Designing a minibinder for a bacterial core-binding domain protein

The target is a bacterial core-binding (CB) domain-containing protein.

Target sequence: MNLKPLLTSEQQQLFKSIRELQNLLNNGTLTSSGAVQLKEMTQKQKEKLVSEIYFKNKRRKEFYTCKDGRIKSYNPQFIANTREELIDKLYEYYFNNTLEDVYKQWVKHRSKTKIVSGKTIEEDIGIWNRFLAKSEVSQMQIAEIKPKHLMKLFQTWTGNGLITRKDFNNRKSVLNGIFRFAVLNEVIAYNPITSIPCNDLKYKLPSAKKKSVYD

Starting binder sequence: MSKEEKEDKKLQKKIAKKLEKLMKKVKKLIAKGKLLDAINETLDFLDEYSKEMDDSNWDKKFGVGIILFEAAQ

Structure prediction before any mutation:
């Protein structure tokens, strides 16, 4: 399966620095030949980086040209009027490594390596689908997820009073597995869960499901 | 020459010296394969001086010295 490639922290910084340089040069009214040359060379470097990622595992080393003259990519599929526009779409696609993108790579890795049972993987997928997939953090860039975002998520789990400590720990374990995978692959430098004082939240949760008070 | 013209010439000479140092540093970084560092040094310089640079500094010093991106091709 052709999953979205994850950028390392160094690649993310390179993408960020190129974007900042382009913004500086494009927002000004600089018309000198030196500034124009720098704008052009910056775009060429952007194209080189994107092309290296896109074509790495492709047999065909050129974008497709549609009958109407538009330029097309596959996996991911984009269509654009110019090569520059297509490169810009691919650039934004790759520069957006979300928590969900990392989750998918994490599940694929565990399935391929079989370091855990298929039952464990199925249980973790179920937890993701029920409690994480629709959360605000699932679509955030993983490098931008801070402890405050995770604390807000955890509070949505504990707010109805029906969750046990085991239920909380199972959900946190999935999230922690995703972040640890991101650290191991150098996508982020620090796991944001490690700074959250979860004991305060869990202390108020029951150890097991409540039984009828009439017994 | 007006006071403003003398002050601008002094500023442009100062910028030209800093630009020369930047270009030497960028060349060394590119030779070592440190593209990210070279881009960041260029960005830091432009954040400080791009609004103040005259066309001479842009065309003579910076345009000739855009070796960073030519070498990276």
């Amino acid at each position: 399966m052709n999953l979205k490639p994850l950028l390392t922290s160094e690649q993310q910084q390179l993408f960020k620095s190129i974007r900042e340089l382009q913004n500086l040069l494009n927002n000004g009214t600089l018309t000198s030949s030196g500034a124009v040359q720098l704008k052009e060379m910056t775009q060429k470097q952007k194209e080189k980086l994107v092309s290296e990622i896109y074509f790495k595992n492709k047999r065909r080393k050129e974008f497709y040209t549609c009958k109407d003259g538009r330029i097309k990519s596959y996996n991911p599929q984009f269509i654009a009027n110019t090569r520059e526009e297509l490169i810009d779409k691919l650039y934004e696609y790759y520069f957006n490594n979300t928590l969900e993108d990392v989750y998918k790579q994490w599940v694929k890795h565990r399935s391929k390596t079989k370091i855990v049972s298929g039952k464990t993987i199925e249980e973790d997928i179920g937890i993701w689908n029920r409690f994480l997939a629709k959360s605000e953090v699932s679509q955030m860039q993983i490098a931008e997820i801070k402890p405050k975002h995770l604390m807000k998520l955890f509070q949505t789990w504990t707010g109805n009073g029906l969750i046990t400590r085991k239920d909380f720990n199972n959900r946190k374990s999935v999230l922690n597995g995703i972040f640890r995978f991101a650290v191991l692959n150098e996508v982020i430098a620090y796991n944001p869960i490690t700074s959250i004082p979860c004991n305060d939240l869990k202390y108020k949760l029951p150890s097991a499901k409540k039984k009828s008070v009439y017994d | 020459m007006s006071k403003e013209e003398k002050e601008d010439k002094k500023l442009q000479k100062k910028i030209a010296k800093k630009l020369e140092k930047l270009m030497k540093k960028v060349k060394k970084l590119i030779a070592k394969g440190k593209l990210l560092d070279a881009i960041n040094e260029t960005l830091d310089f432009l954040d400080e001086y791009s609004k103040e640079m005259d066309d001479s500094n842009w065309d003579k010093k910076f345009g000739v010295g855009i070796i960073l991106f030519e070498a990276a091709q």

All structures and binding effects described here are predicted by computation; none is measured in a laboratory.

What does Gly63Asn do in the binder's third helix? It reduces predicted binding relative to the starting design. Gly63 has no consistent contact with the target, and the mutant cannot be placed reliably against it. There may be little room for a side chain here, though the contacts do not establish that.

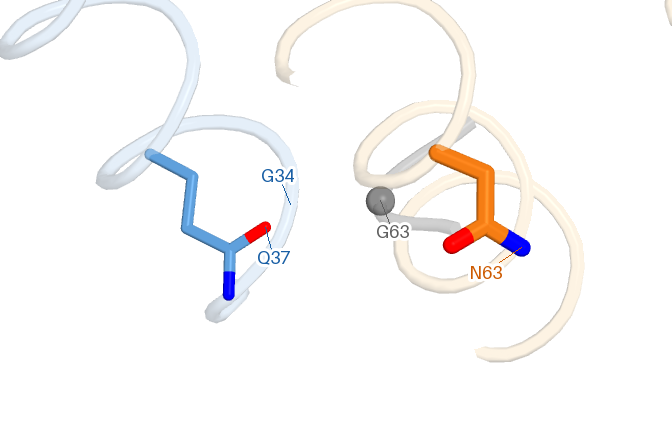
Gly63Asn is overlaid on the earlier pose near target Gly34 and Gln37, with the old residue gray, the new one orange and the target's residues blue. Each close-up shows one of several predicted models, with close polar atoms joined by dashes; the text follows the consensus of the predictions, so the two can differ.

How does Leu36Met, in the second helix, fare? Predicted binding is greatly reduced. Leu36 rests against target Gln13 and Leu14, whereas the mutant has no dependable binding arrangement. Methionine is also hydrophobic, but its longer, more flexible chain may fit this spot less well.

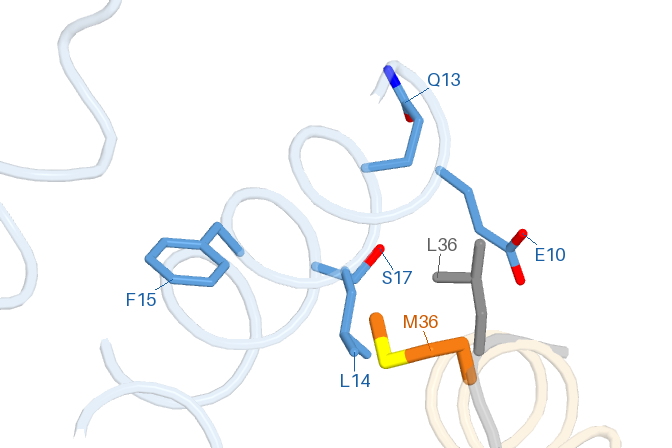
Leu36Met is shown on the earlier pose beside target Gln13, Leu14 and Ser17.

What if Leu36Glu is combined with Ile67Val and Phe69Glu in the third helix? Predicted binding falls sharply. In the running best, Leu36 meets target Gln13 and Leu14, Phe69 lies against target Met41, and Ile67 has no regular partner. The mutant's placement is uncertain. Putting charges at two hydrophobic contacts is a plausible cause, but the three effects cannot be separated.

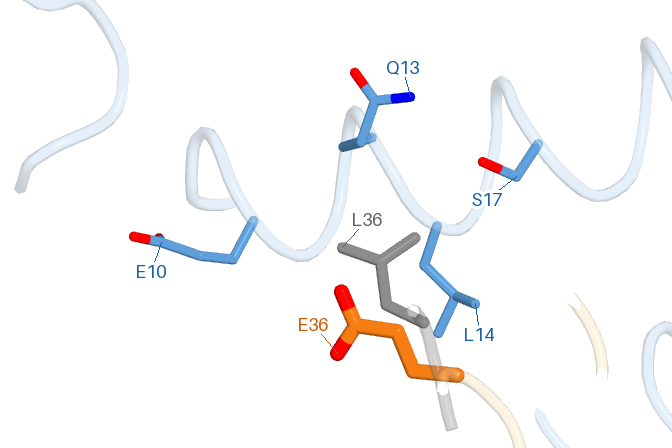
Leu36Glu appears with target Glu10, Gln13, Leu14 and Ser17.

What follows from Asp59Tyr in the third helix? The result is a large reduction in predicted binding. Asp59 hydrogen-bonds to target Ser33 and to the backbone of Ser33 and Gly34, and no trustworthy complex emerges with tyrosine. A compact carboxylate is well suited to accepting such bonds, and a bulky ring probably cannot reproduce their geometry.

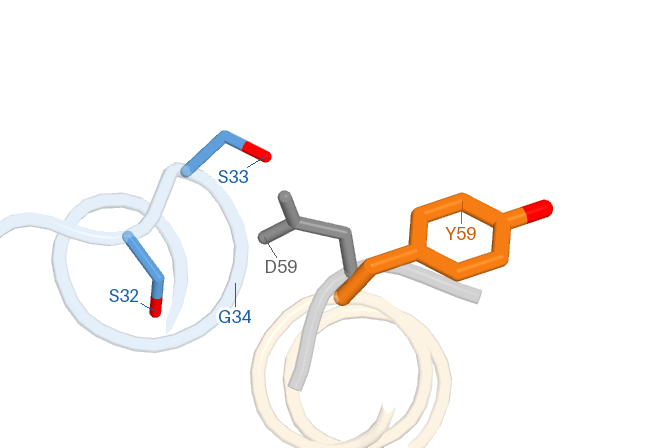
Asp59Tyr is overlaid on the earlier pose beside target Ser32, Ser33 and Gly34.

Does Gln73Arg, at the binder's C-terminus, make a difference? Predicted binding is reduced, so the starting design remains the running best. Gln73 only grazes target Lys48, and the mutant's position on the target is unresolved. Repulsion between arginine and that lysine is possible, but so faint a contact explains little.

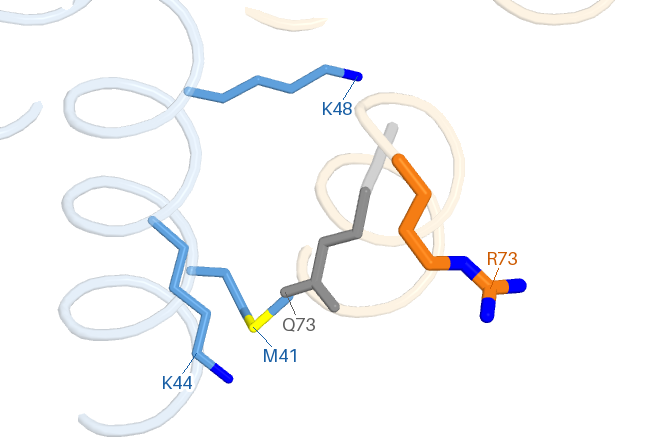
Gln73Arg is shown on the earlier pose with target Met41, Lys44 and Lys48.

What happens with Asp47Gln in the second helix? Predicted binding is improved, and this mutant becomes the running best. Asp47 only brushes target Leu24, while Gln47 packs against it. Glutamine is uncharged and one methylene longer, which probably makes it a better neighbor for a hydrophobic side chain.

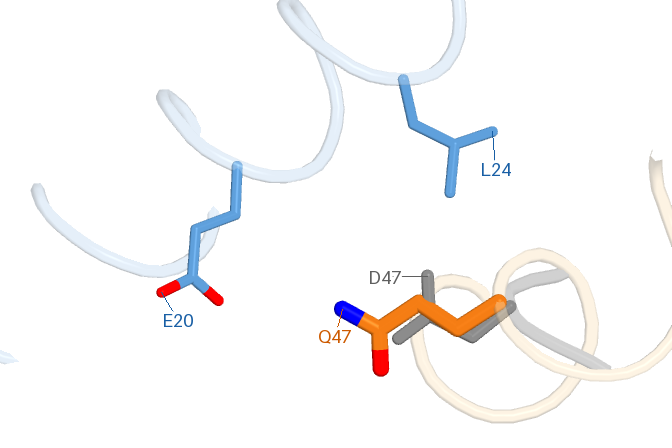
Asp47Gln appears beside target Glu20 and Leu24.

With Gln47 in place, how do Leu36Phe in the second helix and Phe62Leu and Leu68Ala in the third perform together? They reduce predicted binding. Phe36 keeps target Leu14 but loses Gln13. Position 62 trades a light touch on target Gly34 for packing against Leu38, and Ala68 gives up faint contacts with target Leu38, Met41 and Gln45. Elsewhere, binder Trp58 gains target Leu25 and binder Gln73 gains target Lys44, but binder Ile39 loses target Ser17 and Ile18. The losses may outweigh the gains, though no single substitution can be blamed.

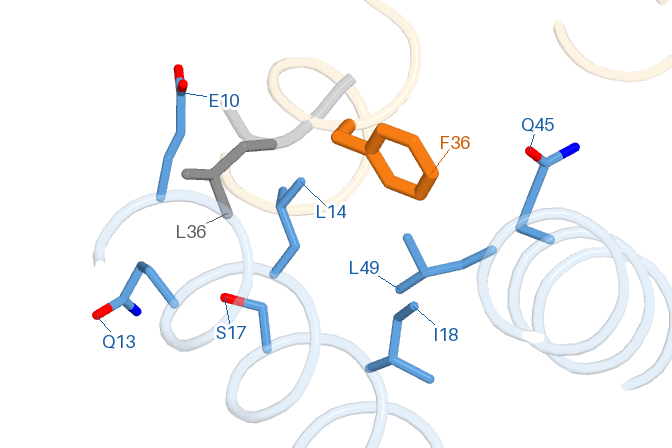
Leu36Phe is shown among target residues including Gln13, Leu14, Ser17 and Ile18.

What is the effect of Gln73His at the end of the binder? Predicted binding goes down. Gln73 has no stable contact in the running best, and His73 only skims target Lys48. These contacts do not account for the reduction.

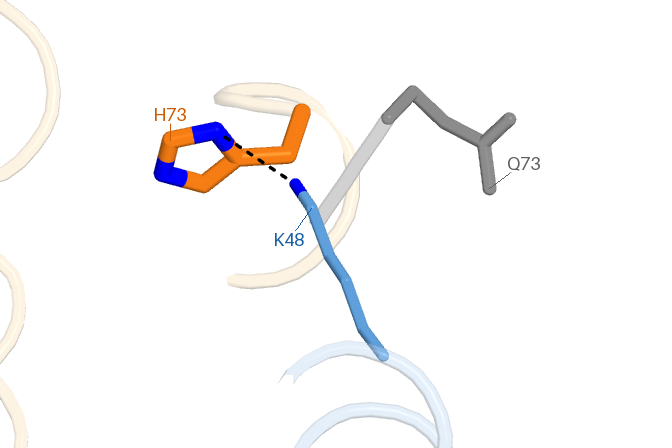
Gln73His appears near target Lys48, with the old binder overlaid on the new pose.

What comes of Leu46Phe in the second helix with Asp59Glu and Ile66Leu in the third? Predicted binding is strongly reduced. Beforehand, Leu46 sits against target Leu24, Asp59 hydrogen-bonds to the backbone of target Ser33, and Ile66 meets target Gln37. The mutant has no reliable placement. Each substitution keeps its broad chemical class, so shape or reach may matter at one or more of these positions.

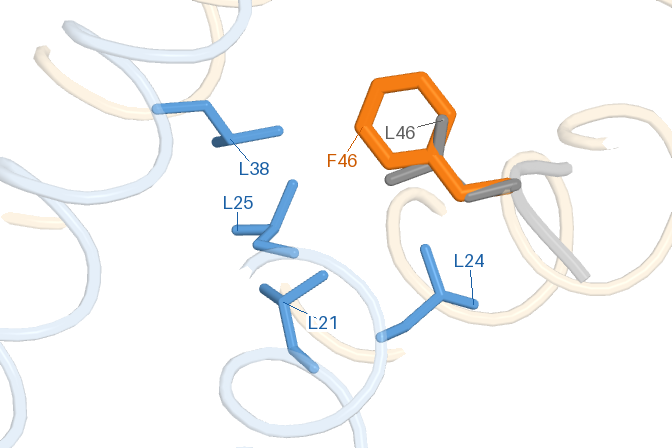
Leu46Phe is overlaid on the earlier pose with target Leu21, Leu24, Leu25 and Leu38.

How does Leu46Met do on its own? Here too, predicted binding drops steeply. Leu46 packs against target Leu24, but with methionine the complex cannot be modelled with confidence. This leucine-rich part of the target may prefer leucine's branched shape to a flexible chain.

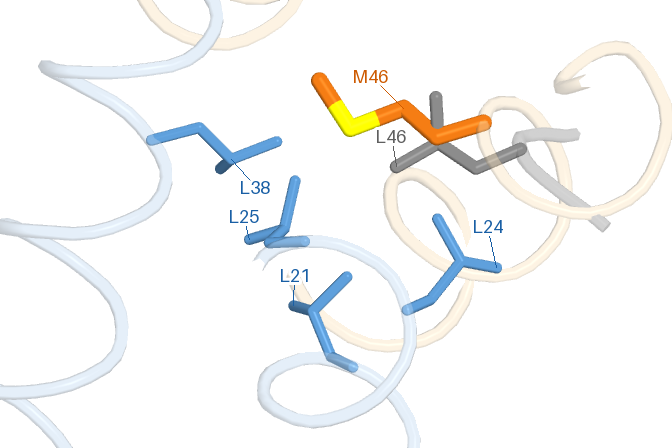
Leu46Met is shown on the earlier pose among target Leu21, Leu24, Leu25 and Leu38.

What does Ile39His bring to the second helix? It greatly reduces predicted binding. Ile39 nestles against target Ser17 and Ile18, and the mutant finds no convincing bound position. A flat, polar ring is probably a poor substitute for an aliphatic side chain here.

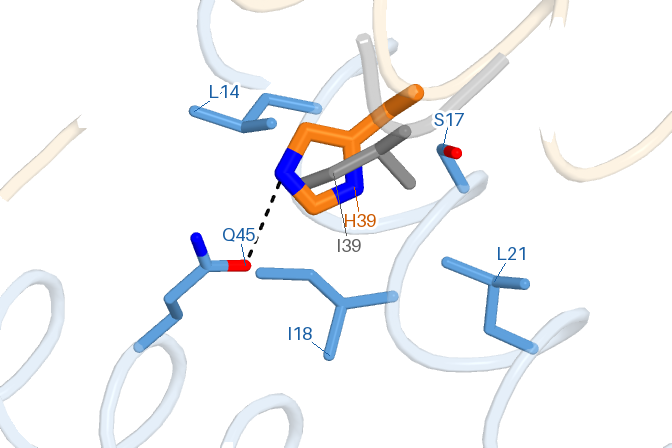
Ile39His appears with target Leu14, Ser17, Ile18 and Leu21.

What if Leu46Ile is joined by Phe62Val and Val64Tyr in the third helix? Predicted binding is much reduced. Where Leu46 packed against target Leu24, Ile46 only grazes target Leu21, Leu24, Leu25 and Leu38. Positions 62 and 64 lose their light contacts with target Gly34 and Leu38, respectively. Binder Asp55 gains target Ser32, while binder Leu35 loses target Gln45. Looser packing at position 46 would agree with the other mutants there, although it is not isolated.

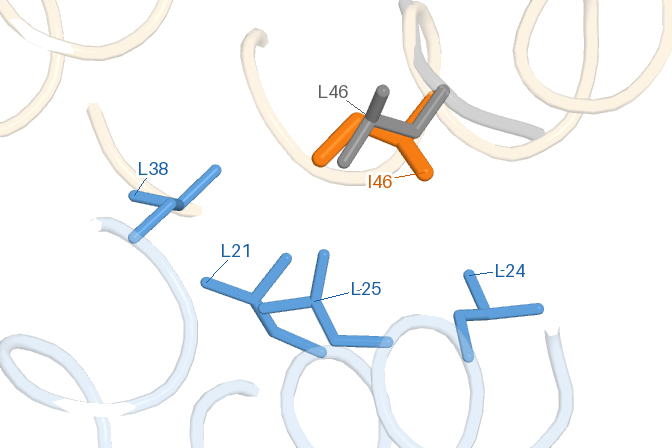
Leu46Ile is shown beside target Leu21, Leu24, Leu25 and Leu38.

How does Ala72Leu, at the end of the third helix, turn out? Predicted binding falls far below that of the running best. Ala72 lightly touches target Gln45 and Lys48, and where the mutant would sit is unclear. Leucine may be too large for the available space.

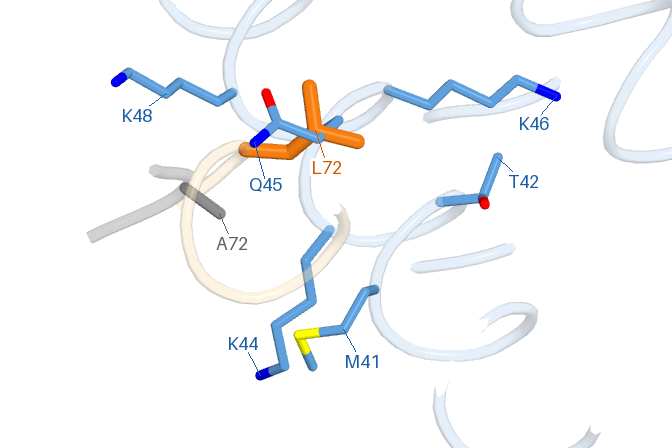
Ala72Leu is overlaid on the earlier pose near target Met41, Lys44, Gln45 and Lys48.

What happens when Leu36Ser and Ser50Gly in the second helix accompany Ala71Ser in the third? Predicted binding improves, and all three join Gln47 in the running best. Ser36 keeps the packing against target Gln13 and Leu14 and adds a hydrogen bond to target Ser17. Position 50 shifts its faint contact from target Leu24 to Leu30, and position 71 loses a backbone hydrogen bond to target Lys48. Binder Ile39, Leu43 and Trp58 gain target Leu21, Leu24 and Gly34, respectively, while binder Leu35 loses target Gln45. A small hydrogen-bonding residue at 36 may let the helix settle closer, but the credit belongs to the set.

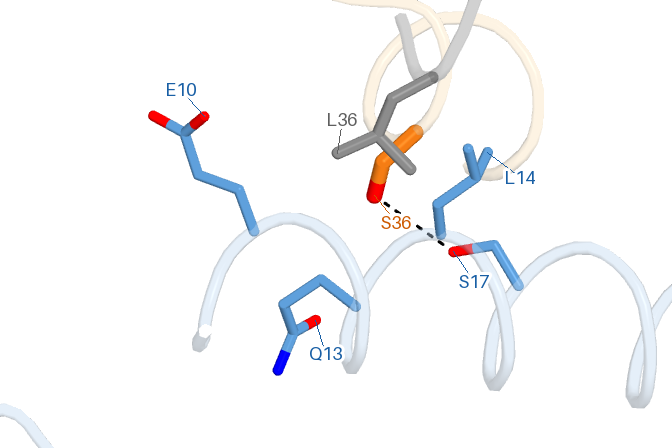
Leu36Ser appears with target Glu10, Gln13, Leu14 and Ser17.

What does Gly65Ile do in the third helix? Predicted binding is improved, and the substitution is kept. Gly65 brushes target Leu38 and Met41, yet Ile65 has no consistent target contact. Binder Phe62 and Ile66 now pack against target Leu38, while binder Phe69 loses target Thr42 and Gln45. The benefit seems indirect: replacing flexible glycine may steady or reposition the helix.

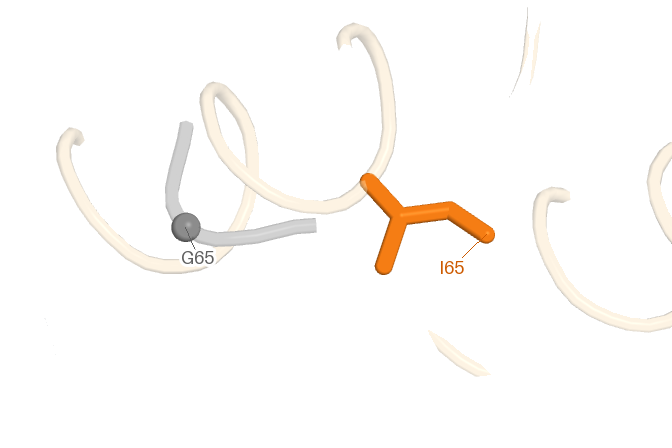
Gly65Ile is shown with the old binder overlaid on the new pose and no target residue near enough to draw.

The best design overall carries Leu36Ser, Asp47Gln, Ser50Gly, Gly65Ile and Ala71Ser. Its predicted binding is greatly improved over the start, and its interface is modelled with confidence.

Final binder sequence: MSKEEKEDKKLQKKIAKKLEKLMKKVKKLIAKGKLSDAINETLDFLQEYGKEMDDSNWDKKFGVIIILFESAQ

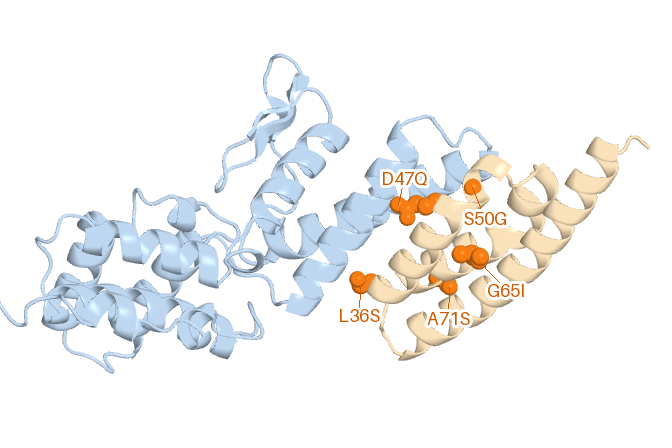
The final complex has the target in pale blue, the binder in pale orange and the side chains that differ from the start as orange spheres.

Along the binder's second helix, the predictions favor aliphatic Leu35, Ile39 and Leu43 against the target strip of Leu14, Ile18, Leu21 and Leu24, with leucine retained at 46 and glutamine preferred to aspartate at 47. Small polar Ser36 and Asn40 supply hydrogen bonds to target Ser17, and Lys51 lies against target Thr29.

On the third helix, they favor a large aromatic Trp58 across target Leu30, Ser32, Gly34 and Ala35, and a short Asp59 bonded to target Ser33. Hydrophobic Phe62 and Ile66 cover target Leu38, Phe69 and Glu70 meet target Met41, and isoleucine is preferred to glycine at 65.

The predictions argue against methionine at binder positions 36 and 46, histidine at 39, tyrosine at 59, asparagine at 63, leucine at 72, and arginine or histidine at 73. The other unfavorable substitutions, including glutamate at 36 and 69, appear only in combinations, so their individual effects remain open.